Mutations in a nanobody directed at an Acidobacteriota acylphosphatase

The nanobody covers a patch of Acidobacteriota acylphosphatase formed by two loops, part of a helix and neighbouring strands, where hydrophobic side chains lie among glutamates and arginines. All structures and binding effects described here are computed, and none is measured.

Target sequence: MNIARRFFISGEVQGVGYRFFAQRAAARHQITGYVRNLPDGRVEVWAEGMPANIEGFKKDLATGPRLAIVEKIEEVAVEPTGQYTSFLIER

Starting nanobody: QLQLVESGGGLVQAGGSLRLSCTASGSTDAMGWFRQGPGKEREFVAVIIIGSGRTYYVDSVKGRFTISRDNAKNTLYLQMNSLKSEDTAVYYCAAISEAYGDTEYWGKGTRVTVSS

Predicted complex (target, then binder):
């Protein structure tokens, strides 16, 4: 049974390759959804997948790419939409 | 392709100093230093975010190492003071730039050996 989570990542996370890192991590964990930069400097991730895969994905998001400084990750439980067939980088 | 060329490595006695340099062939959004000691995995040393100028260091080098950048020369520096034998490693320059895509670019490394 798929679940959904919305993550907000704070720190030095824009301009450091975070969105492409997230897309690669999503592929590894069979996650669908999206990632985008927010105007306030955070990164937003919408993730749908199996519970264990979401946990693995969250650990990768908390690490981030090598030049990122991840200071905080906030997680909100949401309802899966079933609308995503892949994991997209949004504007 | 963004190219990164390190220099400044060498042999130095414990307690001594070295300054490493890394010149980037184009614009960068963040640059940093990583190191790989004998038999160890590559580890983070320091990063500078170009737009804000904010810097971050691994705890083991705080107070001894200073990362800085000369924007006019596209050159990143690592001033290493009070060197210890555990600082012996190959030091790698890394960078990311939206102008050059979504992946990390790495230099070939410069070797630092600290003798006791």
């Amino acid at each position: 049974m798929n679940i959904a989570r919305r993550f907000f990542i704070s720190g030095e996370v824009q301009g450091v390759g975070y969105r492409f890192f997230a897309q690669r991590a999503a592929a590894r964990h069979q996650i669908t959804g999206y990632v985008r930069n927010l105007p306030d400097g955070r990164v937003e991730v919408w993730a749908e997948g199996m519970p264990a895969n979401i946990e693995g994905f969250k650990k990768d998001l908390a690490t981030g790419p090598r030049l990122a400084i991840v200071e905080k990750i906030e997680e909100v439980a949401v309802e899966p939409t079933g609308q995503y067939t892949s994991f997209l980088i949004e504007r | 392709q963004l190219q990164l060329v390190e220099s400044g490595g060498g042999l130095v006695q414990a307690g001594g100093s070295l300054r490493l340099s890394c010149t980037a062939s184009g614009s960068t959004d963040a640059m940093g230093w990583f190191r790989q000691g004998p038999g160890k995995e590559r580890e983070f040393v320091a990063v500078i975010i170009i737009g804000s100028g904010r810097t971050y260091y691994v705890d083991s080098v705080k107070g001894r190492f200073t990362i800085s950048r000369d924007n006019a020369k596209n050159t990143l520096y690592l001033q290493m003071n009070s060197l210890k034998s555990e600082d012996t490693a190959v030091y790698y320059c890394a960078a990311i730039s939206e102008a050059y895509g979504d992946t990390e670019y790495w230099g070939k490394g410069t070797r630092v050996t600290v003798s006791s």

Residues are numbered sequentially along each chain, without an antibody numbering scheme. At the outset, binder Phe34 lies against target Arg66 and Leu67, and binder Trp106 against the same arginine. Each mutant is made from, and compared with, the parent sequence, meaning the best binder so far.

The first mutant combines A30W and D102W. Binder Ala30 grazes target Val16 and Leu67, while binder Asp102 rests on target Phe20 and forms a salt bridge with target Arg24. The pair renders the binder less potent in predicted binding. No reliable complex emerges, so the cause is uncertain, though two tryptophans may be too bulky here.

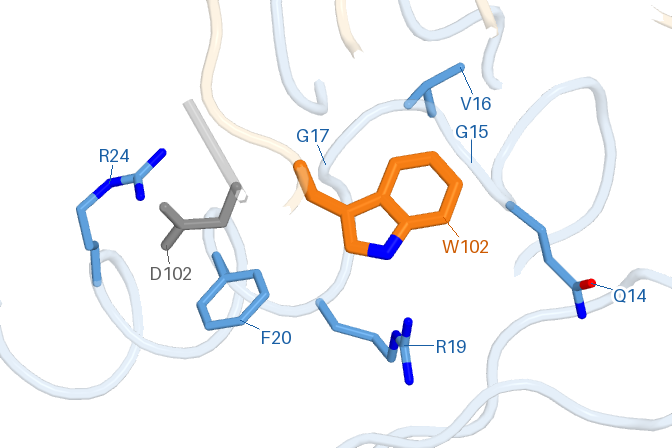
D102W, overlaid on the parent's pose, is shown near target Phe20 and Arg24, with the old side chain gray, the new one orange and target residues blue. Throughout, dashed lines are the polar contacts of just the one model drawn; the text follows the consensus of the predictions, so the two can differ.

V47W and Y56F alter two binder residues that touch target Ile69, with the tyrosine also hydrogen bonding to target Glu12. Built from the parent sequence, this mutant is predicted to be the weaker binder. Its placement is unresolved, and either crowding by the tryptophan or loss of the hydroxyl could be responsible.

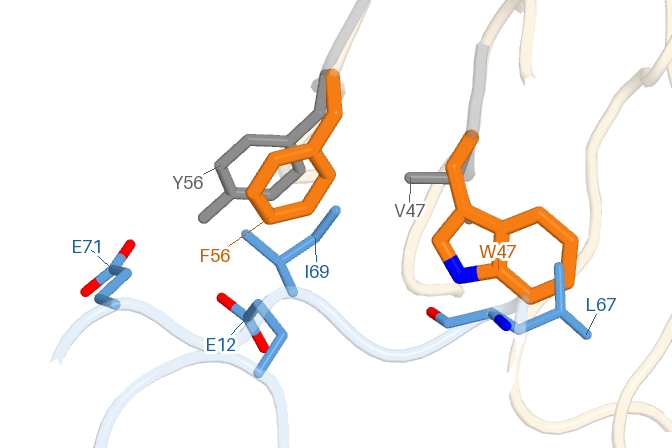
V47W and Y56F are overlaid on the parent's pose beside target Glu12, Leu67, Ile69 and Glu71.

R54E and E98R reverse two charges. Binder Arg54 forms a salt bridge with target Glu12, and binder Glu98 brushes target Gly15 and Arg19. Their computed effect is to reduce binding. The model offers no dependable pose, but each new side chain would plausibly face a like charge on the target.

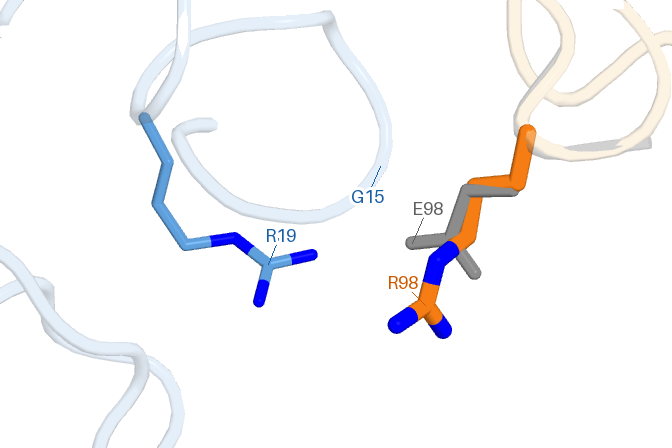
E98R is overlaid on the parent's pose near target Gly15 and Arg19.

D29Y and E104D replace binder Asp29, which touches target Gly15, and binder Glu104, which hydrogen bonds to the backbone of target Arg66. Should the binder carry both, its affinity is expected to fall. Without a trustworthy complex, the bulkier ring and the shorter acid cannot be judged separately.

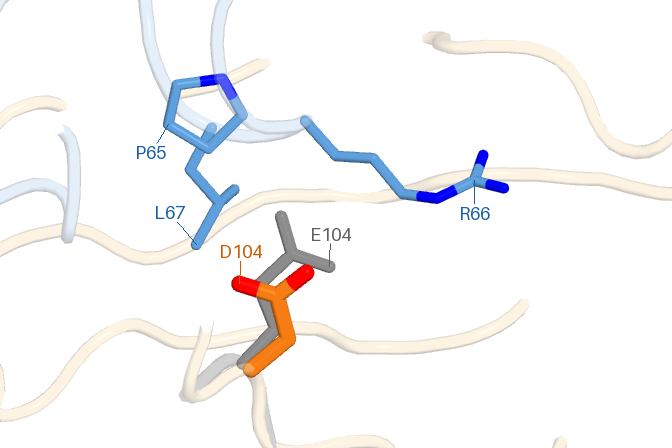
E104D is overlaid on the parent's pose beside target Pro65, Arg66 and Leu67.

I49F changes a binder isoleucine that lies against target Glu12. The mutation renders the binder more potent in predicted binding and enters the parent sequence. Binder Phe49 keeps that contact and also reaches target Val16 and Ile69, although binder Arg54 stops packing against target Glu12. The larger ring probably covers hydrophobic surface that isoleucine cannot reach.

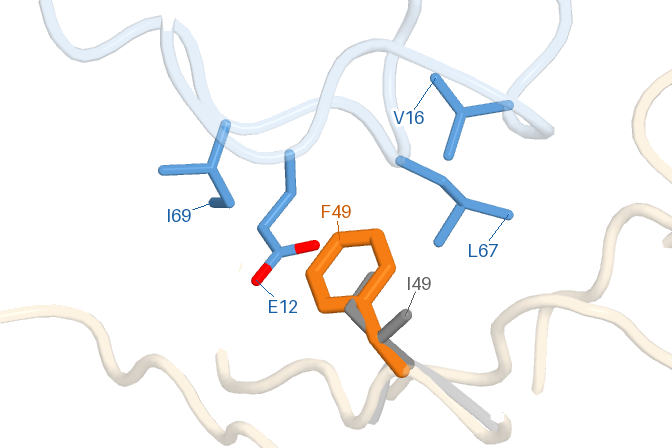
I49F is shown with target Glu12, Val16, Leu67 and Ile69.

D102A and E104S remove two acids. Binder Asp102 now lies on target Gly17 and Phe20, and binder Glu104 still holds the backbone of target Arg66. This mutant is modelled as a weaker binder than the parent sequence. The alanine retains only target Phe20, and the serine has no lasting partner, suggesting that one or both are too short.

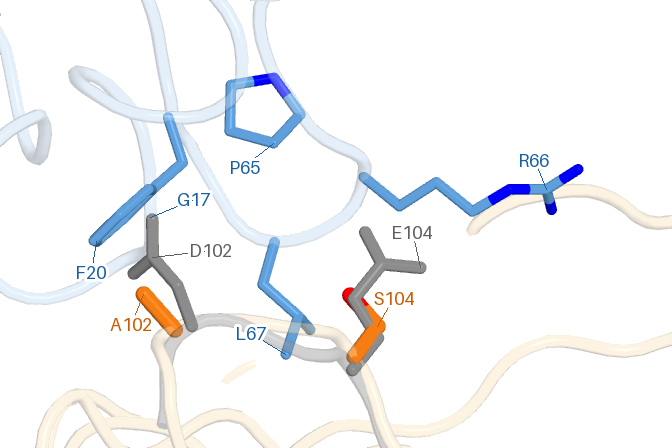
D102A and E104S are shown with target Gly17, Phe20 and Arg66.

D29G removes the side chain of binder Asp29, which now only skims target Gly15. What it does, in the prediction, is reduce binding. The glycine skims the same residue, while target Glu12 trades a hydrogen bond from binder Tyr56 for one from binder Ser52. These contacts do not clearly explain the loss.

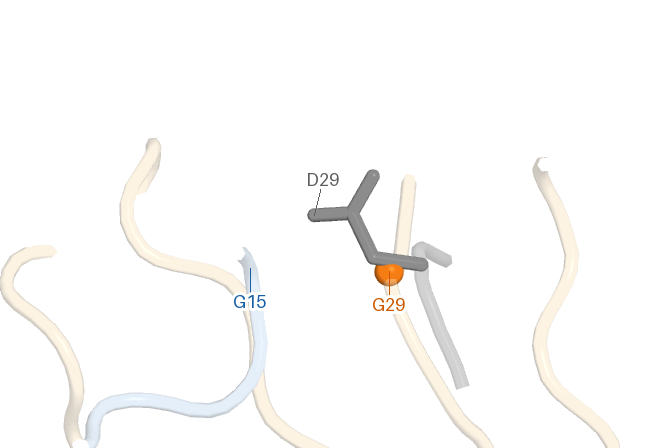
D29G is shown beside target Gly15.

F49K and I96Q make two hydrophobic positions polar. Binder Phe49 covers target Glu12, Val16 and Ile69, and binder Ile96 touches target Val16 and Leu67. Should the binder carry this pair, its predicted affinity will fall sharply. No convincing arrangement is found, perhaps because polar groups are costly to bury against these hydrocarbon side chains.

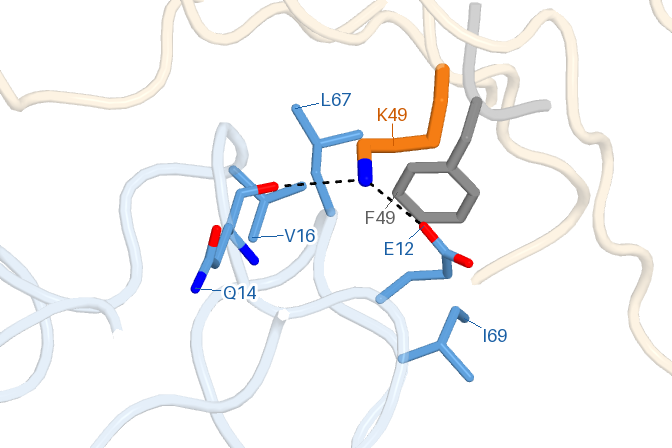
F49K is shown with target Glu12, Val16, Leu67 and Ile69.

G32V and D102P affect binder Gly32, in marginal contact with target Leu67, and binder Asp102, on target Gly17 and Phe20. Together they render the binder far less potent in computed binding. The mutant cannot be placed with confidence. Valine may crowd the target leucine, or proline may distort the binder's third hypervariable loop.

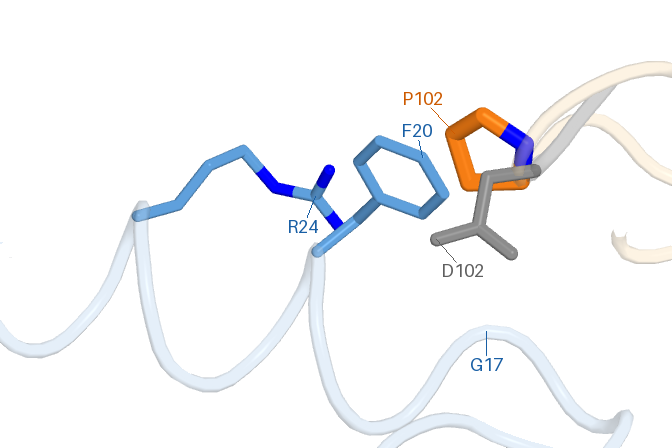
D102P is shown with target Gly17, Phe20 and Arg24.

D29G is next paired with I96A. Binder Asp29 grazes target Gly15, and binder Ile96 rests on target Val16 and Leu67. This mutant is predicted to be the stronger binder, and both mutations join the parent sequence. Binder Ala96 keeps both partners, and binder Gly29 lightly touches target Gly15 and Val16. Binder Phe49 gains target Leu67, binder Glu98 replaces Asp102 against target Gly17, and binder Ser52 takes over from Tyr56 in hydrogen bonding to target Glu12. Binder Val47 leaves target Ile69. Since D29G alone is unfavorable, the gain appears to depend on I96A, whose smaller side chain may let the surfaces settle together.

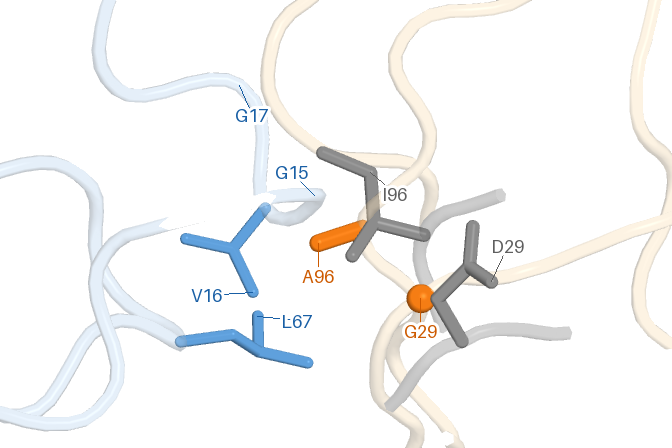
I96A and D29G are shown with target Gly15, Val16, Gly17 and Leu67.

R54H and D102N replace two salt-bridging residues, binder Arg54 at target Glu12 and binder Asp102 at target Arg24. Their modelled effect is to boost binding, and both are carried forward. Binder His54 packs against and hydrogen bonds to target Glu12, and binder Tyr56 regains its bond there. Binder Asn102 has no persistent contact, and binder Thr103 leaves target Phe21. Better hydrogen bonding may outweigh the lost bridges, though neither mutation is tested alone.

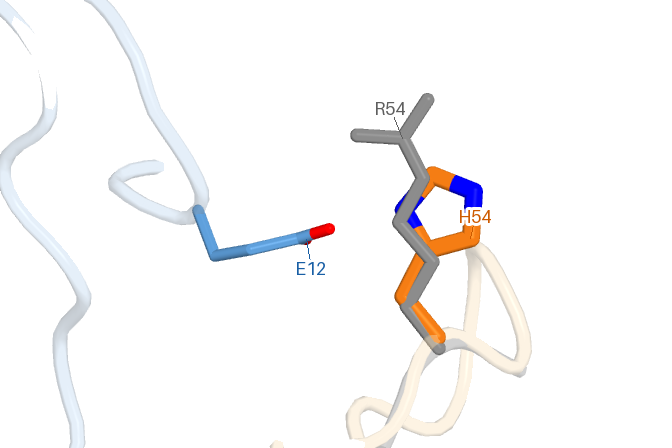
R54H is shown beside target Glu12.

A95D puts an acid at binder Ala95, which scarcely reaches target Leu67. Should the binder carry it, affinity is expected to drop steeply. No reliable pose results. A charge so near the hydrophobic contact may be poorly solvated, or may disturb the nanobody's own fold.

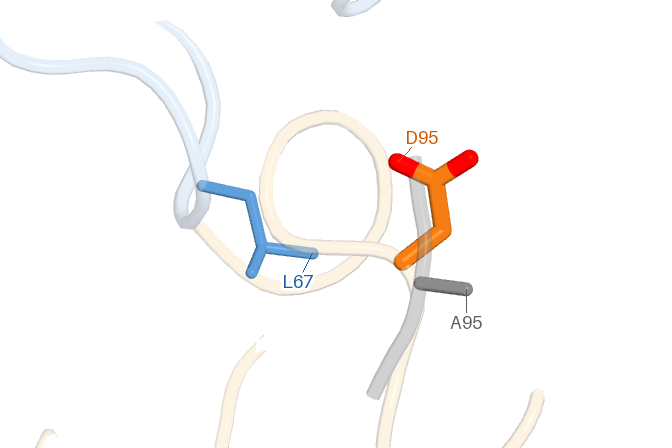
A95D is overlaid on the parent's pose near target Leu67.

E98W replaces binder Glu98, which now lies over target Gly15, Gly17 and Phe20, hydrogen bonds to the backbone of that Gly17 and pairs with target Arg19. The mutation renders the binder far less potent in predicted binding. Tryptophan merely grazes target Phe20, presumably because it can reproduce neither polar interaction of the carboxylate.

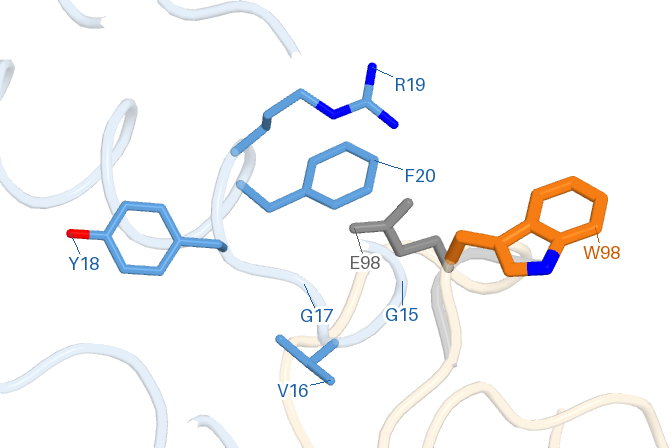
E98W is shown with target residues Gly15 through Phe20.

G32W and A94M enlarge two residues facing target Leu67, which binder Gly32 brushes and binder Ala94 packs against. Relative to the parent sequence, this mutant is computed to be much the weaker binder. Both new side chains touch that leucine, as does binder Glu104, but binder Phe49 loses target Leu67 and Ala68, and binder Tyr56 loses a hydrogen bond to target Glu71. The added bulk probably wedges the surfaces apart.

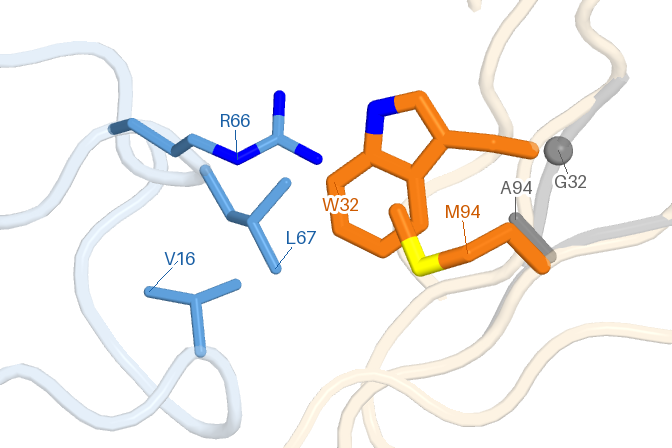
A94M and G32W are shown near target Val16, Arg66 and Leu67, with the parent overlaid on the mutant's pose.

H54Y exchanges the binder histidine that hydrogen bonds to target Glu12 for a larger ring. What it does is greatly reduce predicted binding. The tyrosine lies against target Glu12 and Ile69 without that bond, and binder Tyr56 loses its bonds to target Glu12 and Glu71. The extra packing seems a poor substitute for the polar network.

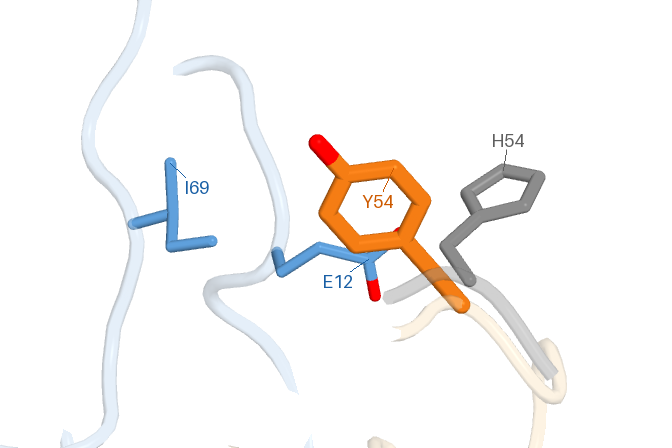
H54Y is shown with target Glu12 and Ile69.

V47D places a charge at binder Val47, now resting on target Leu67. Should the binder carry it, its modelled affinity will fall markedly. The aspartate finds no stable partner, and binder contacts with target Phe20, Ala68 and Glu71 are lost elsewhere. A carboxylate is probably a poor neighbour for the leucine.

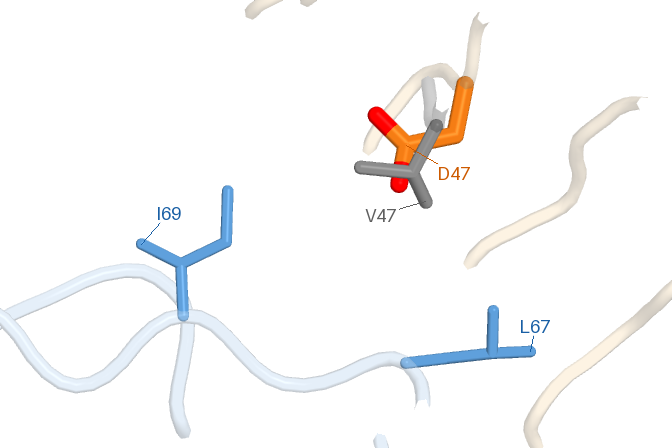
V47D is shown with target Leu67 and Ile69.

A94E lengthens and charges binder Ala94, which sits against target Leu67. It renders the binder less potent in computed binding. The glutamate keeps that contact and adds a salt bridge to target Arg66, yet binder Phe49 loses target Ala68 and binder Tyr56 loses its bond to target Glu71. Both losses also occur in the mutant containing A94M, suggesting that space here is limited.

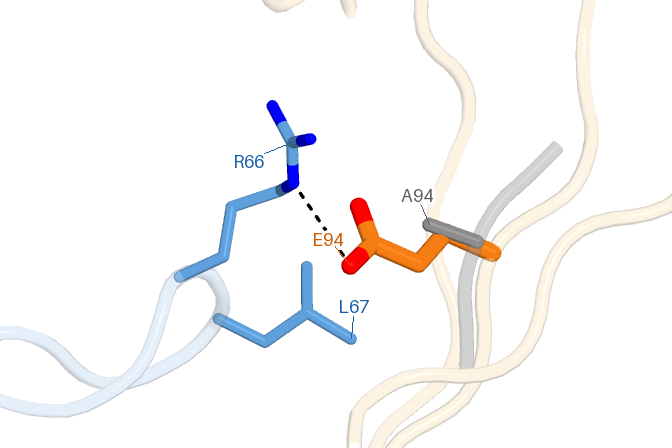
A94E is shown with target Arg66 and Leu67.

E104W replaces binder Glu104, which now forms a salt bridge with target Arg66. This mutant is predicted to be by far the weaker binder. Tryptophan still lies against the arginine but cannot pair with its charge, and binder contacts with target Leu67, Ala68 and Glu71 are lost elsewhere. Together with the double mutants containing E104D and E104S, this suggests that both charge and reach matter.

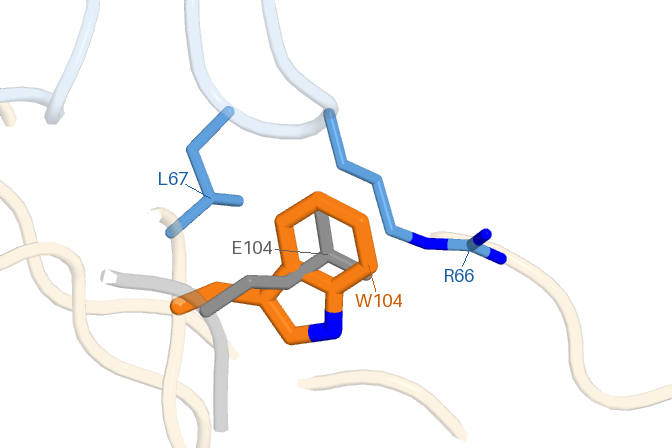
E104W is shown with target Arg66 and Leu67.

The best design overall carries D29G, I49F, R54H, I96A and D102N. It is predicted to bind far better than the starting nanobody, and its interface is modelled with confidence.

Final sequence: QLQLVESGGGLVQAGGSLRLSCTASGSTGAMGWFRQGPGKEREFVAVIFIGSGHTYYVDSVKGRFTISRDNAKNTLYLQMNSLKSEDTAVYYCAAASEAYGNTEYWGKGTRVTVSS

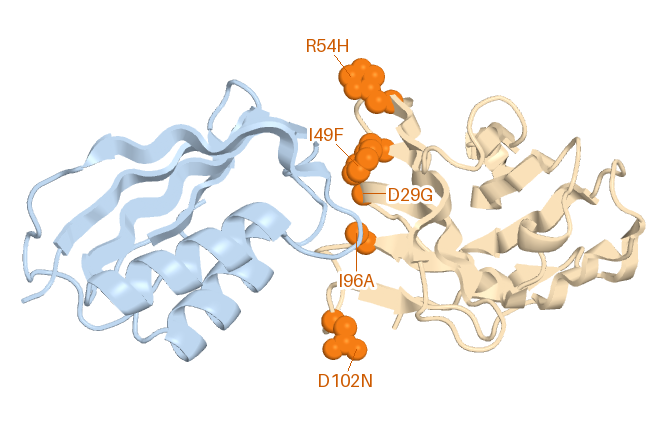
The final complex is shown with the target pale blue, the binder pale orange and the side chains that differ from the start as orange spheres.

For this target, the predictions favor a closely fitted hydrophobic centre over target Val16, Leu67, Ala68 and Ile69. The binder supplies it through aromatic rings at positions 34 and 49, a modest nonpolar side chain at 47, and small residues at 32, 94, 95 and 96. Mutants that add charge to this centre, or bulk at its small positions, fare worse even when they gain a salt bridge.

Around the centre, the predictions favor specific polar partners. Binder Ser52, His54 and Tyr56 hydrogen bond to target Glu12, with the tyrosine also reaching target Glu71. Glutamates at binder positions 98 and 104 pair with target Arg19 and Arg66, respectively, while binder Thr103 rests on target Gly17 and Phe20 and binder Trp106 on target Arg66. Larger aromatic residues at binder positions 54, 98 and 104 are best avoided, as each gives up a hydrogen bond or salt bridge and is predicted to weaken binding greatly.